# Fitting a nanobody to a lumazine-binding protein

The surface this nanobody covers is a helix lying alongside a beta strand, with a loop leading into the strand. It belongs to a lumazine-binding protein from Rhodobacterales, and it offers a mix of hydrophobic side chains, charges and exposed backbone.

Target sequence: MMKSVDQYSEIVATVRDYVEGMCNADAEKLRRVMHPKACSIGHFEGGLEWDDTEAFIAVVADMVENPDPDPWFRIKSIHMVGDMASVQIENYWLGMLFDDMLTLLKHNGAWMIVSKVFYQHPS

Starting nanobody: QVQLQESGGGLVQAGGSLRLSCAVSGINIGGMILYWYRQAPGKQRELVAIIISGGQAFYADSAKGRFTISRDNTKNTVYLQMDNLKPEDTAVYYCNAAGTSSSYWGQGTQVTVSS

Here is the predicted structure of the unmutated complex.
């Protein structure tokens, strides 16, 4: 059985792949780290978004014109209980600052995002 | 050029303490996730501790309660305070700094704990 500190390292890797996928419109990477039934929820530019994984991927593909080869993020906290975790991050996407609250579940041996609720910071 | 340089290793008797430092040059550690690994002779490298950007730290079971990872962003340095050392802690200790798309390793510092 994998040691608990390795679980935190895996969670970090999932979050990194998510940020890279989102910033580079990498649909395959996003599918690997987001459960198909995951939701991305928040107010973007004043309008409510409530997207499942494929809808989120489509939004990312529509909006990302210039891939970011070194996307920036910070992990503010990780809380893990058994096969469930919550992760709060800050990330820069398309020149905008977001805080994301990510909920992860370890499913079929992989940590996957099952929920994202985000806050778009004012410019 | 990014460089990570570990120091503070050496020979210590069981029950003793050491403080490892990892001085980082060429990149700012402020947003990075910082790790300590160790590798004993004939064994696979193992993760000992993680400190995330927010300052929260996580430890291998073998290190909990005895080791403390910390960072000083103004000195661009990562530390591992190791207390109540045991012979099984004998290893080369490596620091690792990870950004989103890049990962940097030090050359390692030897820690030897005698009984």
């Amino acid at each position: 059985m994998m040691k608990s500190v390795d679980q935190y390292s895996e969670i970090v890797a999932t979050v990194r792949d998510y940020v890279e996928g989102m910033c580079n419109a990498d649909a395959e990477k996003l599918r690997r780290v987001m459960h198909p039934k995951a939701c991305s929820i928040g107010h973007f530019e004043g309008g409510l978004e409530w997207d499942d994984t494929e809808a989120f991927i489509a939004v990312v593909a529509d909006m990302v014109e210039n891939p970011d080869p070194d996307p920036w993020f910070r992990i503010k906290s990780i809380h893990m209980v058994g096969d469930m975790a919550s992760v709060q991050i800050e990330n820069y996407w398309l020149g905008m600052l977001f805080d994301d609250m990510l909920t992860l579940l370890k499913h079929n041996g992989a940590w996957m995002i099952v929920s994202k609720v985000f806050y778009q910071h004012p410019s | 050029q990014v460089q990570l340089q570990e120091s503070g290793g050496g020979l210590v008797q069981a029950g003793g303490s050491l403080r490892l430092s990892c001085a980082v040059s060429g990149i700012n550690i402020g947003g990075m996730i910082l790790y300590w690994y160790r590798q004993a002779p004939g064994k696979q490298r193992e993760l000992v501790a993680i400190i995330i950007s927010g300052g929260q730290a996580f430890y291998a079971d073998s290190a909990k309660g005895r080791f403390t990872i910390s960072r000083d962003n103004t000195k661009n340095t990562v530390y591992l305070q190791m207390d109540n050392l045991k012979p099984e802690d004998t290893a080369v200790y490596y620091c690792n700094a990870a950004g989103t798309s890049s990962s940097y390793w030090g050359q390692g510092t030897q820690v030897t704990v005698s009984s």

All structures and binding outcomes here are computed predictions, and none has been measured. Residues are numbered sequentially along each chain, without an antibody numbering scheme.

Of the nanobody's binding loops, CDR1 touches target Val12 and Ile75, CDR2 spans the helix and strand, and CDR3 reaches target Arg16, Glu20 and the loop around Pro71. Each mutant carries one substitution in the binder and is compared with the running best, initially the starting nanobody.

## Along the target's strand

Problem: Binder Gly31 only grazes target Phe73 and Arg74. What does G31N do?

Solution: It brings a predicted gain and joins the running best. Asn31 rests against target Trp72 and Arg74 and hydrogen bonds to the Phe73 backbone. A short amide probably suits this spot because it can reach a backbone polar group while touching the side chains on either side.

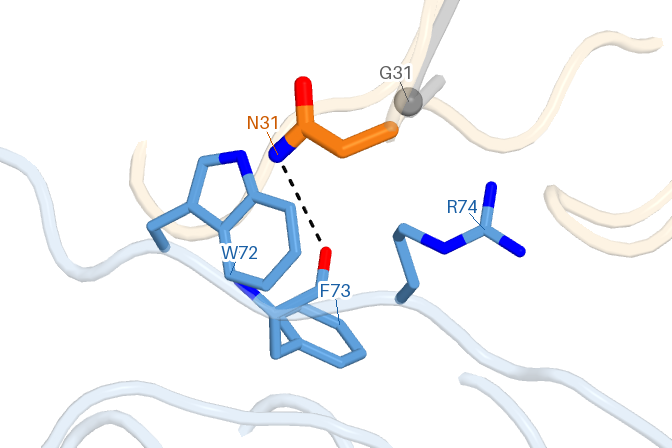
G31N beside target Trp72, Phe73 and Arg74, with the old side chain gray, the new one orange and target residues blue. Only one of the repeated predictions is pictured each time, with dashes for its possible hydrogen bonds; the text follows the consensus of the predictions, so the two can differ.

Problem: Binder Ile52 lies against target Ile75, Ser77 and Ile78. How does its isomer fare in I52L?

Solution: The result is a predicted loss, so Ile52 stays. Leucine gives up target Ile75, as does the backbone hydrogen bond from binder Gly54, and binder Asn31 and Ser53 stop packing against Arg74. Isoleucine branches closer to the backbone, which may help seat the loop.

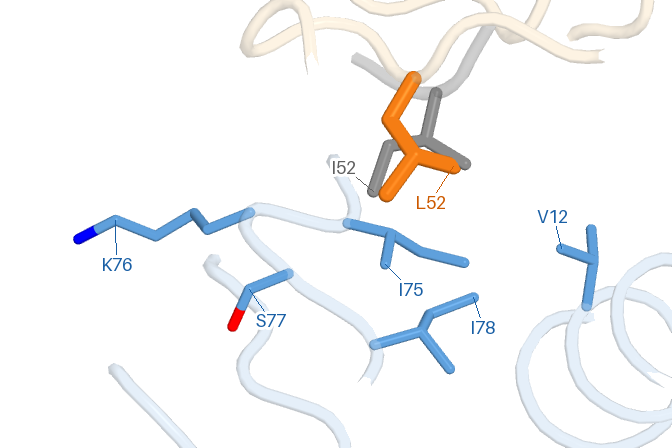
I52L with target Val12, Ile75, Ser77 and Ile78.

Problem: Binder Gln56 hydrogen bonds to the backbone of target Ile78. What follows from Q56Y?

Solution: A large predicted loss follows, and glutamine is retained. Tyr56 touches target Ser77 but lacks the backbone bond. Binder Asn31 also loses its packing with Arg74, and binder Ser101 its bond to Glu20. Ring contact seems a poor replacement for a well-placed amide.

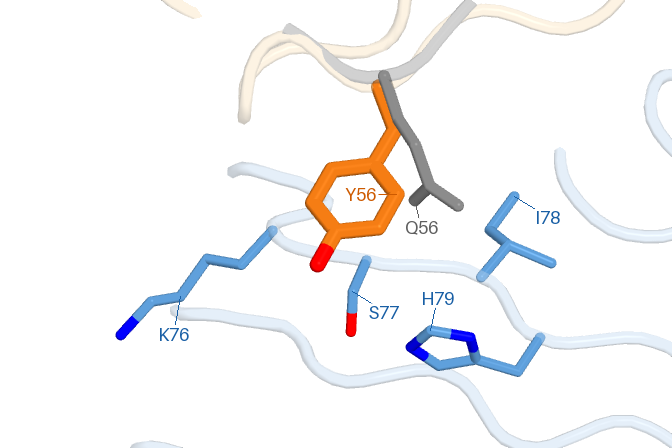
Q56Y alongside target Lys76 through His79.

Problem: Binder Ser53 contacts target Arg74 and hydrogen bonds to the Ile75 backbone. What happens when S53D adds a negative charge?

Solution: The mutant shows a predicted loss and is dropped. Aspartate keeps those contacts but forms no salt bridge, while binder Asn31 loses its hold on target Phe73 and Arg74. The carboxylate may disturb the neighboring loop.

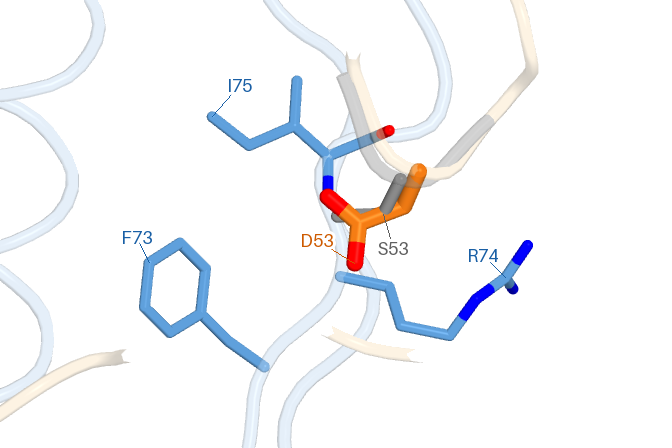
S53D near target Phe73, Arg74 and Ile75.

## Where helix meets strand

Problem: Binder Phe58 touches both Tyr8 on the target's helix and Ile78 on its strand. What is the effect of F58S?

Solution: The predicted loss is large, and Phe58 remains. Serine retains Tyr8 but not Ile78, and binder Ile50 loses target Val5. New contacts, from binder Ile52 to Tyr8 and binder Lys64 to target Ser4, apparently cannot replace a ring bridging helix and strand.

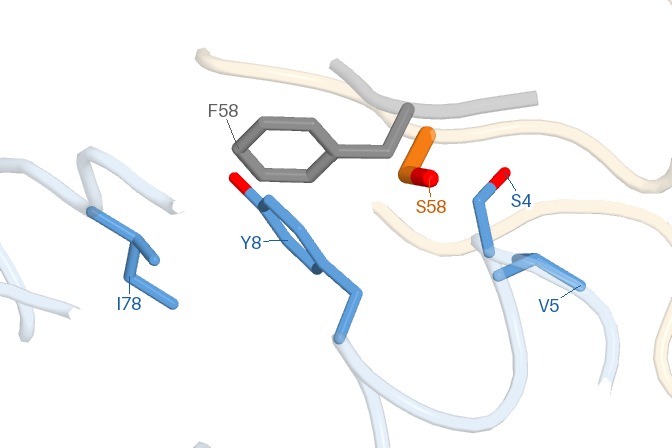
F58S among target Ser4, Val5, Tyr8 and Ile78.

Problem: What if F58Y instead adds a hydroxyl to the ring lying against target Tyr8 and Ile78?

Solution: This too gives a large predicted loss and is discarded. Tyrosine keeps both partners and even hydrogen bonds to the Ile78 backbone, though binder Ser101 loses its bond to target Glu20. The contacts do not readily explain so large a drop, but burying a hydroxyl may be costly.

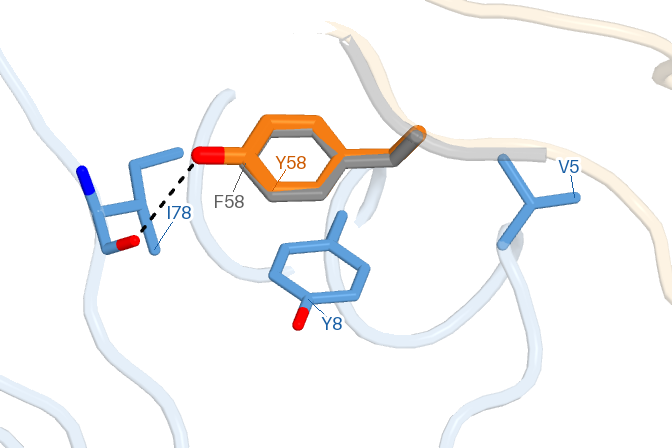
F58Y with target Val5, Tyr8 and Ile78.

## Around the rim

Problem: Binder Thr100 sits against target Glu20, Pro71 and Phe73, hydrogen bonding to the Pro71 backbone. How does T100R compare?

Solution: Predicted binding is about level, so threonine stays. Arginine keeps only Glu20, without a salt bridge. Binder Ser101 loses its bond to that glutamate, target Arg16 switches from the backbone of binder Gly99 to that of Ala98, and binder Ser53 gains contact with target Ile75. These changes may cancel out.

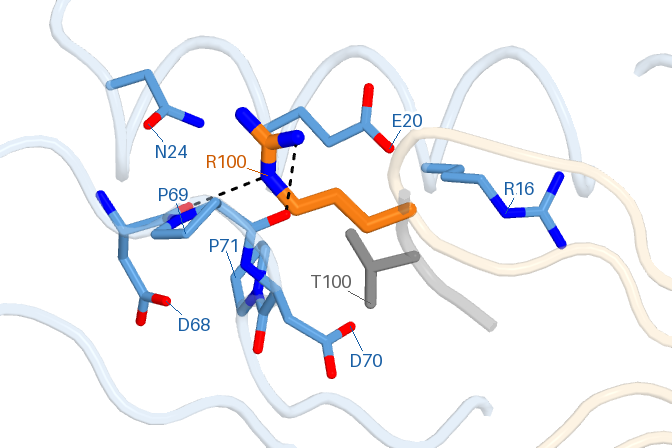
T100R near target Arg16, Glu20, Asn24 and Asp68 through Pro71.

Problem: Binder Tyr59 just brushes target Ser4 and Val5. Does Y59M change anything?

Solution: The prediction hardly moves, and the running best stands. Methionine skims Val5, and binder Tyr35 gains a hydrogen bond to target Arg16. The ring at position 59 appears dispensable.

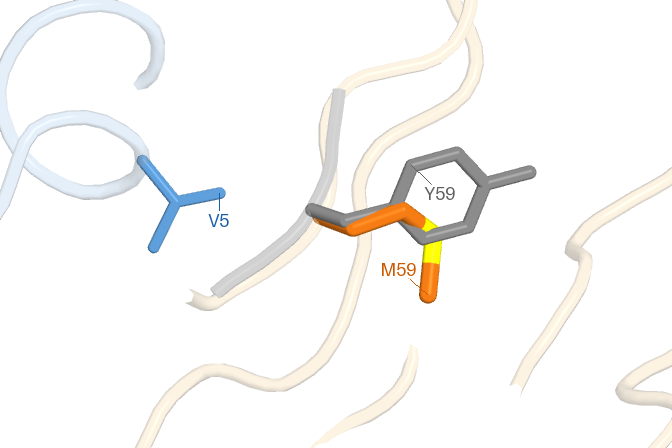
Y59M next to target Val5.

Problem: Starting again from Tyr59 and its faint contact with target Ser4 and Val5, what does Y59A do?

Solution: Alanine produces a predicted loss and is set aside. It still grazes Val5, and binder Asp61 gains a hydrogen bond to Ser4, so the contacts offer no clear explanation. Since methionine is tolerated, bulk here may support the nanobody's own structure.

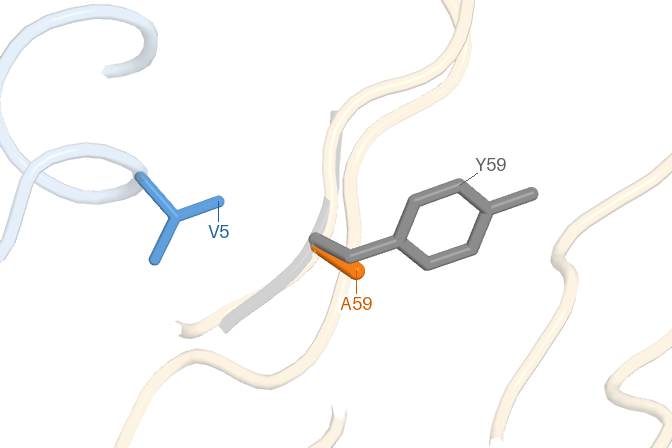
Y59A next to target Val5.

Problem: Binder Gly30 makes only glancing contact with target Arg74. What comes of G30Y?

Solution: A predicted gain puts Tyr30 in the running best alongside Asn31. It packs against target Trp72 and Arg74, and its backbone hydrogen bonds to Arg74. Aromatic rings pair well with the flat groups of tryptophan and arginine, which plausibly outweighs Asn31 losing its bond to target Phe73.

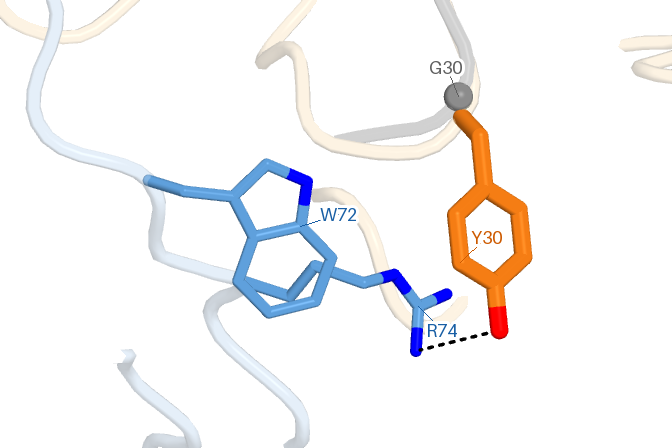
G30Y beside target Trp72 and Arg74.

## The patch at target Tyr8 and Ile78

Problem: Binder Phe58 still spans target Tyr8 and Ile78. How does a branched hydrophobic residue fare in F58I?

Solution: It is dropped after a large predicted loss. Isoleucine touches target Val5 and Tyr8 but misses Ile78. Binder Asn31 regains its Phe73 bond, but binder Ile50 loses Tyr8, and binder Ser53 and Ser101 lose hydrogen bonds. Hydrophobicity without the ring's reach seems insufficient.

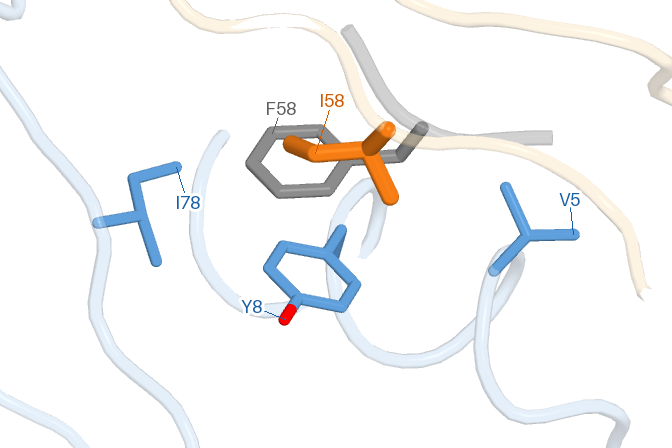
F58I with target Val5, Tyr8 and Ile78.

Problem: What about F58V, which replaces that same bridge between target Tyr8 and Ile78 with a smaller side chain?

Solution: Again the predicted loss is large, and phenylalanine is kept. Valine likewise contacts Val5 and Tyr8 on the target's helix, while binder Ile50 loses Tyr8 and binder Ser101 its bond to Glu20. Letting go of the strand is probably part of the cost.

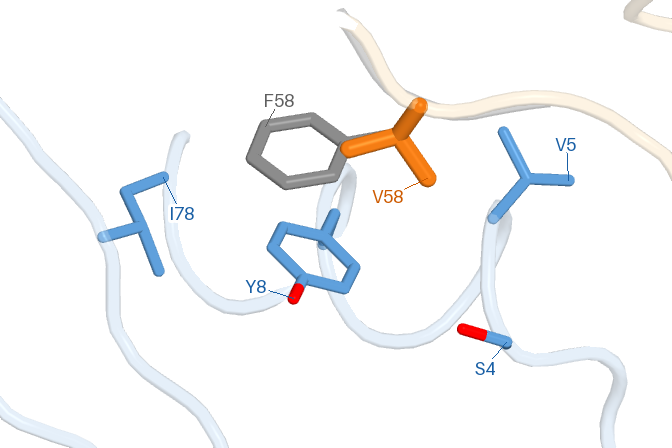
F58V among target Ser4, Val5, Tyr8 and Ile78.

## From target Arg74 across to Arg16

Problem: Binder Ser53 now packs against target Arg74, bonds to it through its own backbone, and hydrogen bonds to the Ile75 backbone. What happens when S53A removes the hydroxyl?

Solution: Predicted binding is essentially unchanged, and serine stays. Alanine holds both partners through backbone hydrogen bonds and still rests on Arg74, while binder Asn31 regains its bond to target Phe73. The main chain seems to do most of the work.

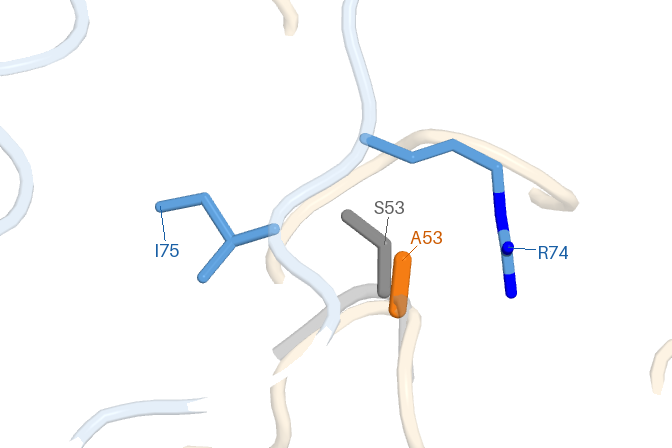
S53A beside target Arg74 and Ile75.

Problem: Binder Ala98 has no lasting contact with the target. What does A98E bring?

Solution: There is no clear predicted gain or loss, so it is not carried forward. Glu98 packs against target Arg16 and forms a salt bridge with it. The attraction may only just repay the cost of pulling water away from the charges.

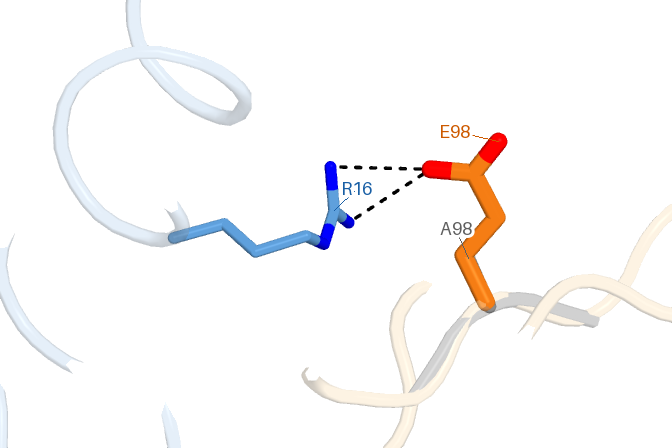
A98E with target Arg16.

Problem: Binder Ile33 leans on target Val12 and Ile75. How does the smaller, more polar side chain of I33T do?

Solution: It yields a predicted gain and enters the running best. Thr33 keeps only Val12. Binder Asn31 recovers its bond to target Phe73, binder Gln56 meets Ser77, and the side chain of binder Ser53 turns from Ile75 to Arg74, which loses its bonds to the backbone of binder Tyr30 and Ser53. Less bulk may let the loops settle, though this mixed exchange leaves the cause uncertain.

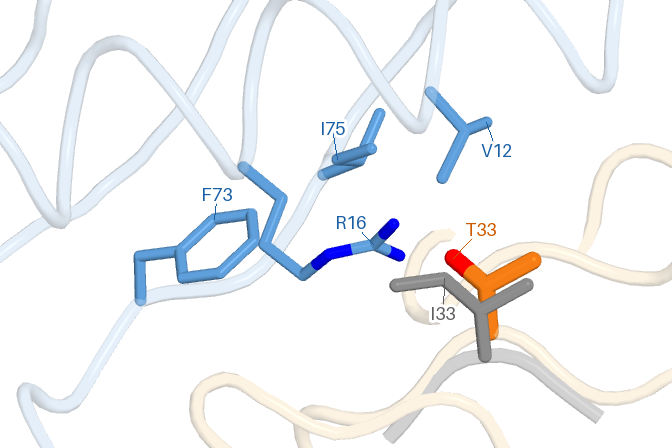
I33T among target Val12, Arg16, Phe73 and Ile75.

## The CDR2 face

Problem: Binder Ser53 now touches and hydrogen bonds to target Arg74, and pairs backbone to backbone with Ile75. What if S53G removes its side chain?

Solution: The prediction is about even, leaving the running best as it is. Glycine bonds to both residues through its backbone, and binder Asn31 adds a hydrogen bond to target Trp72. As with alanine, main-chain contacts appear sufficient.

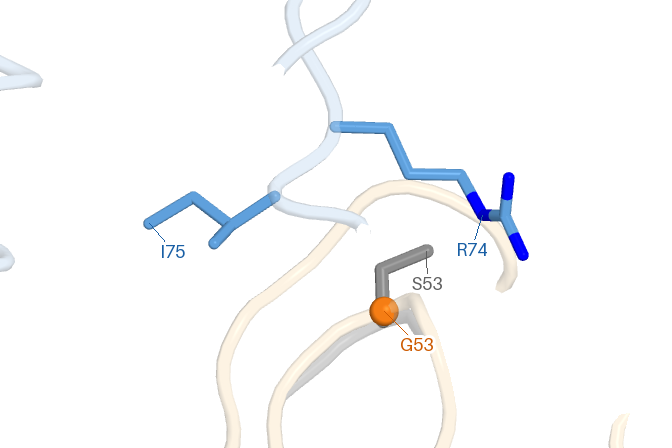
S53G beside target Arg74 and Ile75.

Problem: Binder Gln56 rests on target Ser77 and hydrogen bonds to the Ile78 backbone. What does Q56K do?

Solution: Lysine causes a large predicted loss and is not kept. It finds no stable partner, and binder Phe58 loses Ile78, although binder Ser101 gains a backbone bond to target Glu20. Tyrosine and lysine both forfeit the Ile78 hydrogen bond, suggesting that it anchors this part of the loop.

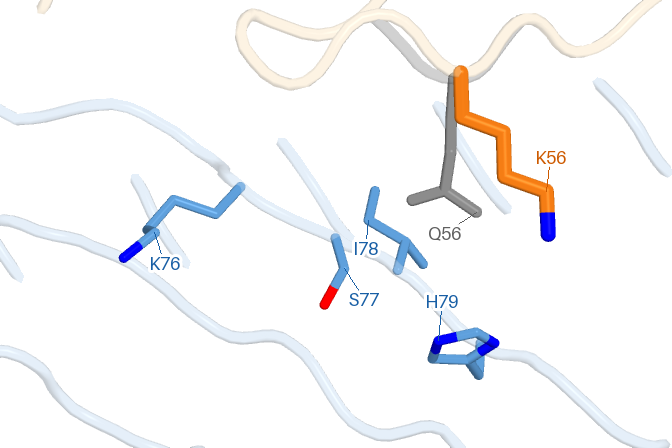
Q56K alongside target Lys76 through His79.

Problem: Binder Phe58 lies against target Tyr8 and Ile78. How does the interface respond to F58G?

Solution: The outcome is a large predicted loss, so Phe58 is retained. Glycine scarcely reaches target Val5, and binder Ser53 loses its backbone bond to Ile75, while binder Ser101 gains a bond to the Pro69 backbone. Removing the ring probably leaves the hydrophobic patch poorly covered.

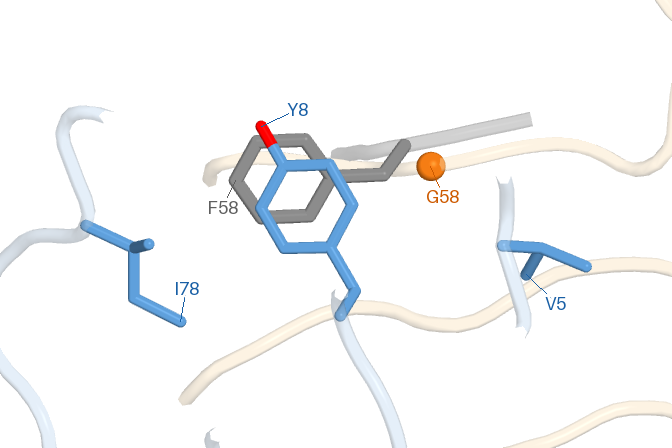
F58G with target Val5, Tyr8 and Ile78.

## The whole interface

The best design overall carries G30Y, G31N and I33T. It shows a large predicted gain over the start, and its interface is modelled with confidence.

Final nanobody: QVQLQESGGGLVQAGGSLRLSCAVSGINIYNMTLYWYRQAPGKQRELVAIIISGGQAFYADSAKGRFTISRDNTKNTVYLQMDNLKPEDTAVYYCNAAGTSSSYWGQGTQVTVSS

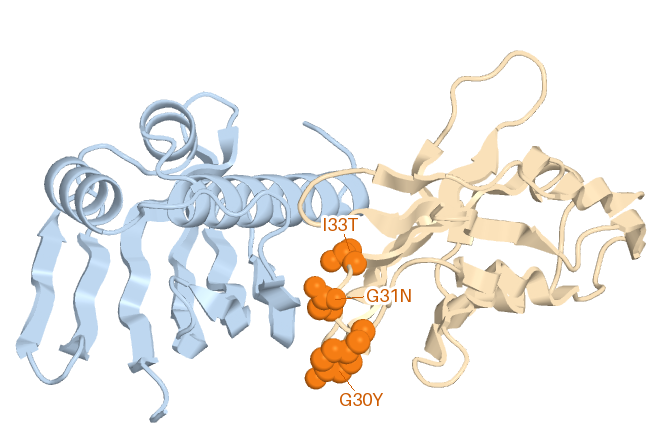
The final complex, with the target pale blue, the binder pale orange and the side chains changed by G30Y, G31N and I33T as orange spheres.

The predictions favor a binder that follows the target's strand with hydrogen bonds and bridges to its helix with hydrophobic side chains. CDR2 carries much of this: Phe58 spans target Tyr8 and Ile78, the amide of Gln56 holds the Ile78 backbone, and Ile52 fits against Ile75, Ser77 and Ile78. Every tested replacement at these positions lowers predicted binding, even the conservative ones. Binder Leu47 and Ile50 also cover the helix, and binder Glu46 pairs with target Lys3, but no mutant tests them.

In CDR1, the predictions prefer tyrosine at 30 and asparagine at 31 against target Trp72 and Arg74, with threonine over isoleucine at 33. They favor a small, uncharged residue at binder position 53 and some bulk at 59, while charges added at 98 or 100 bring no clear benefit. The changes they argue against are aspartate at 53, alanine at 59 and, above all, disturbing the glutamine and phenylalanine that meet target Ile78.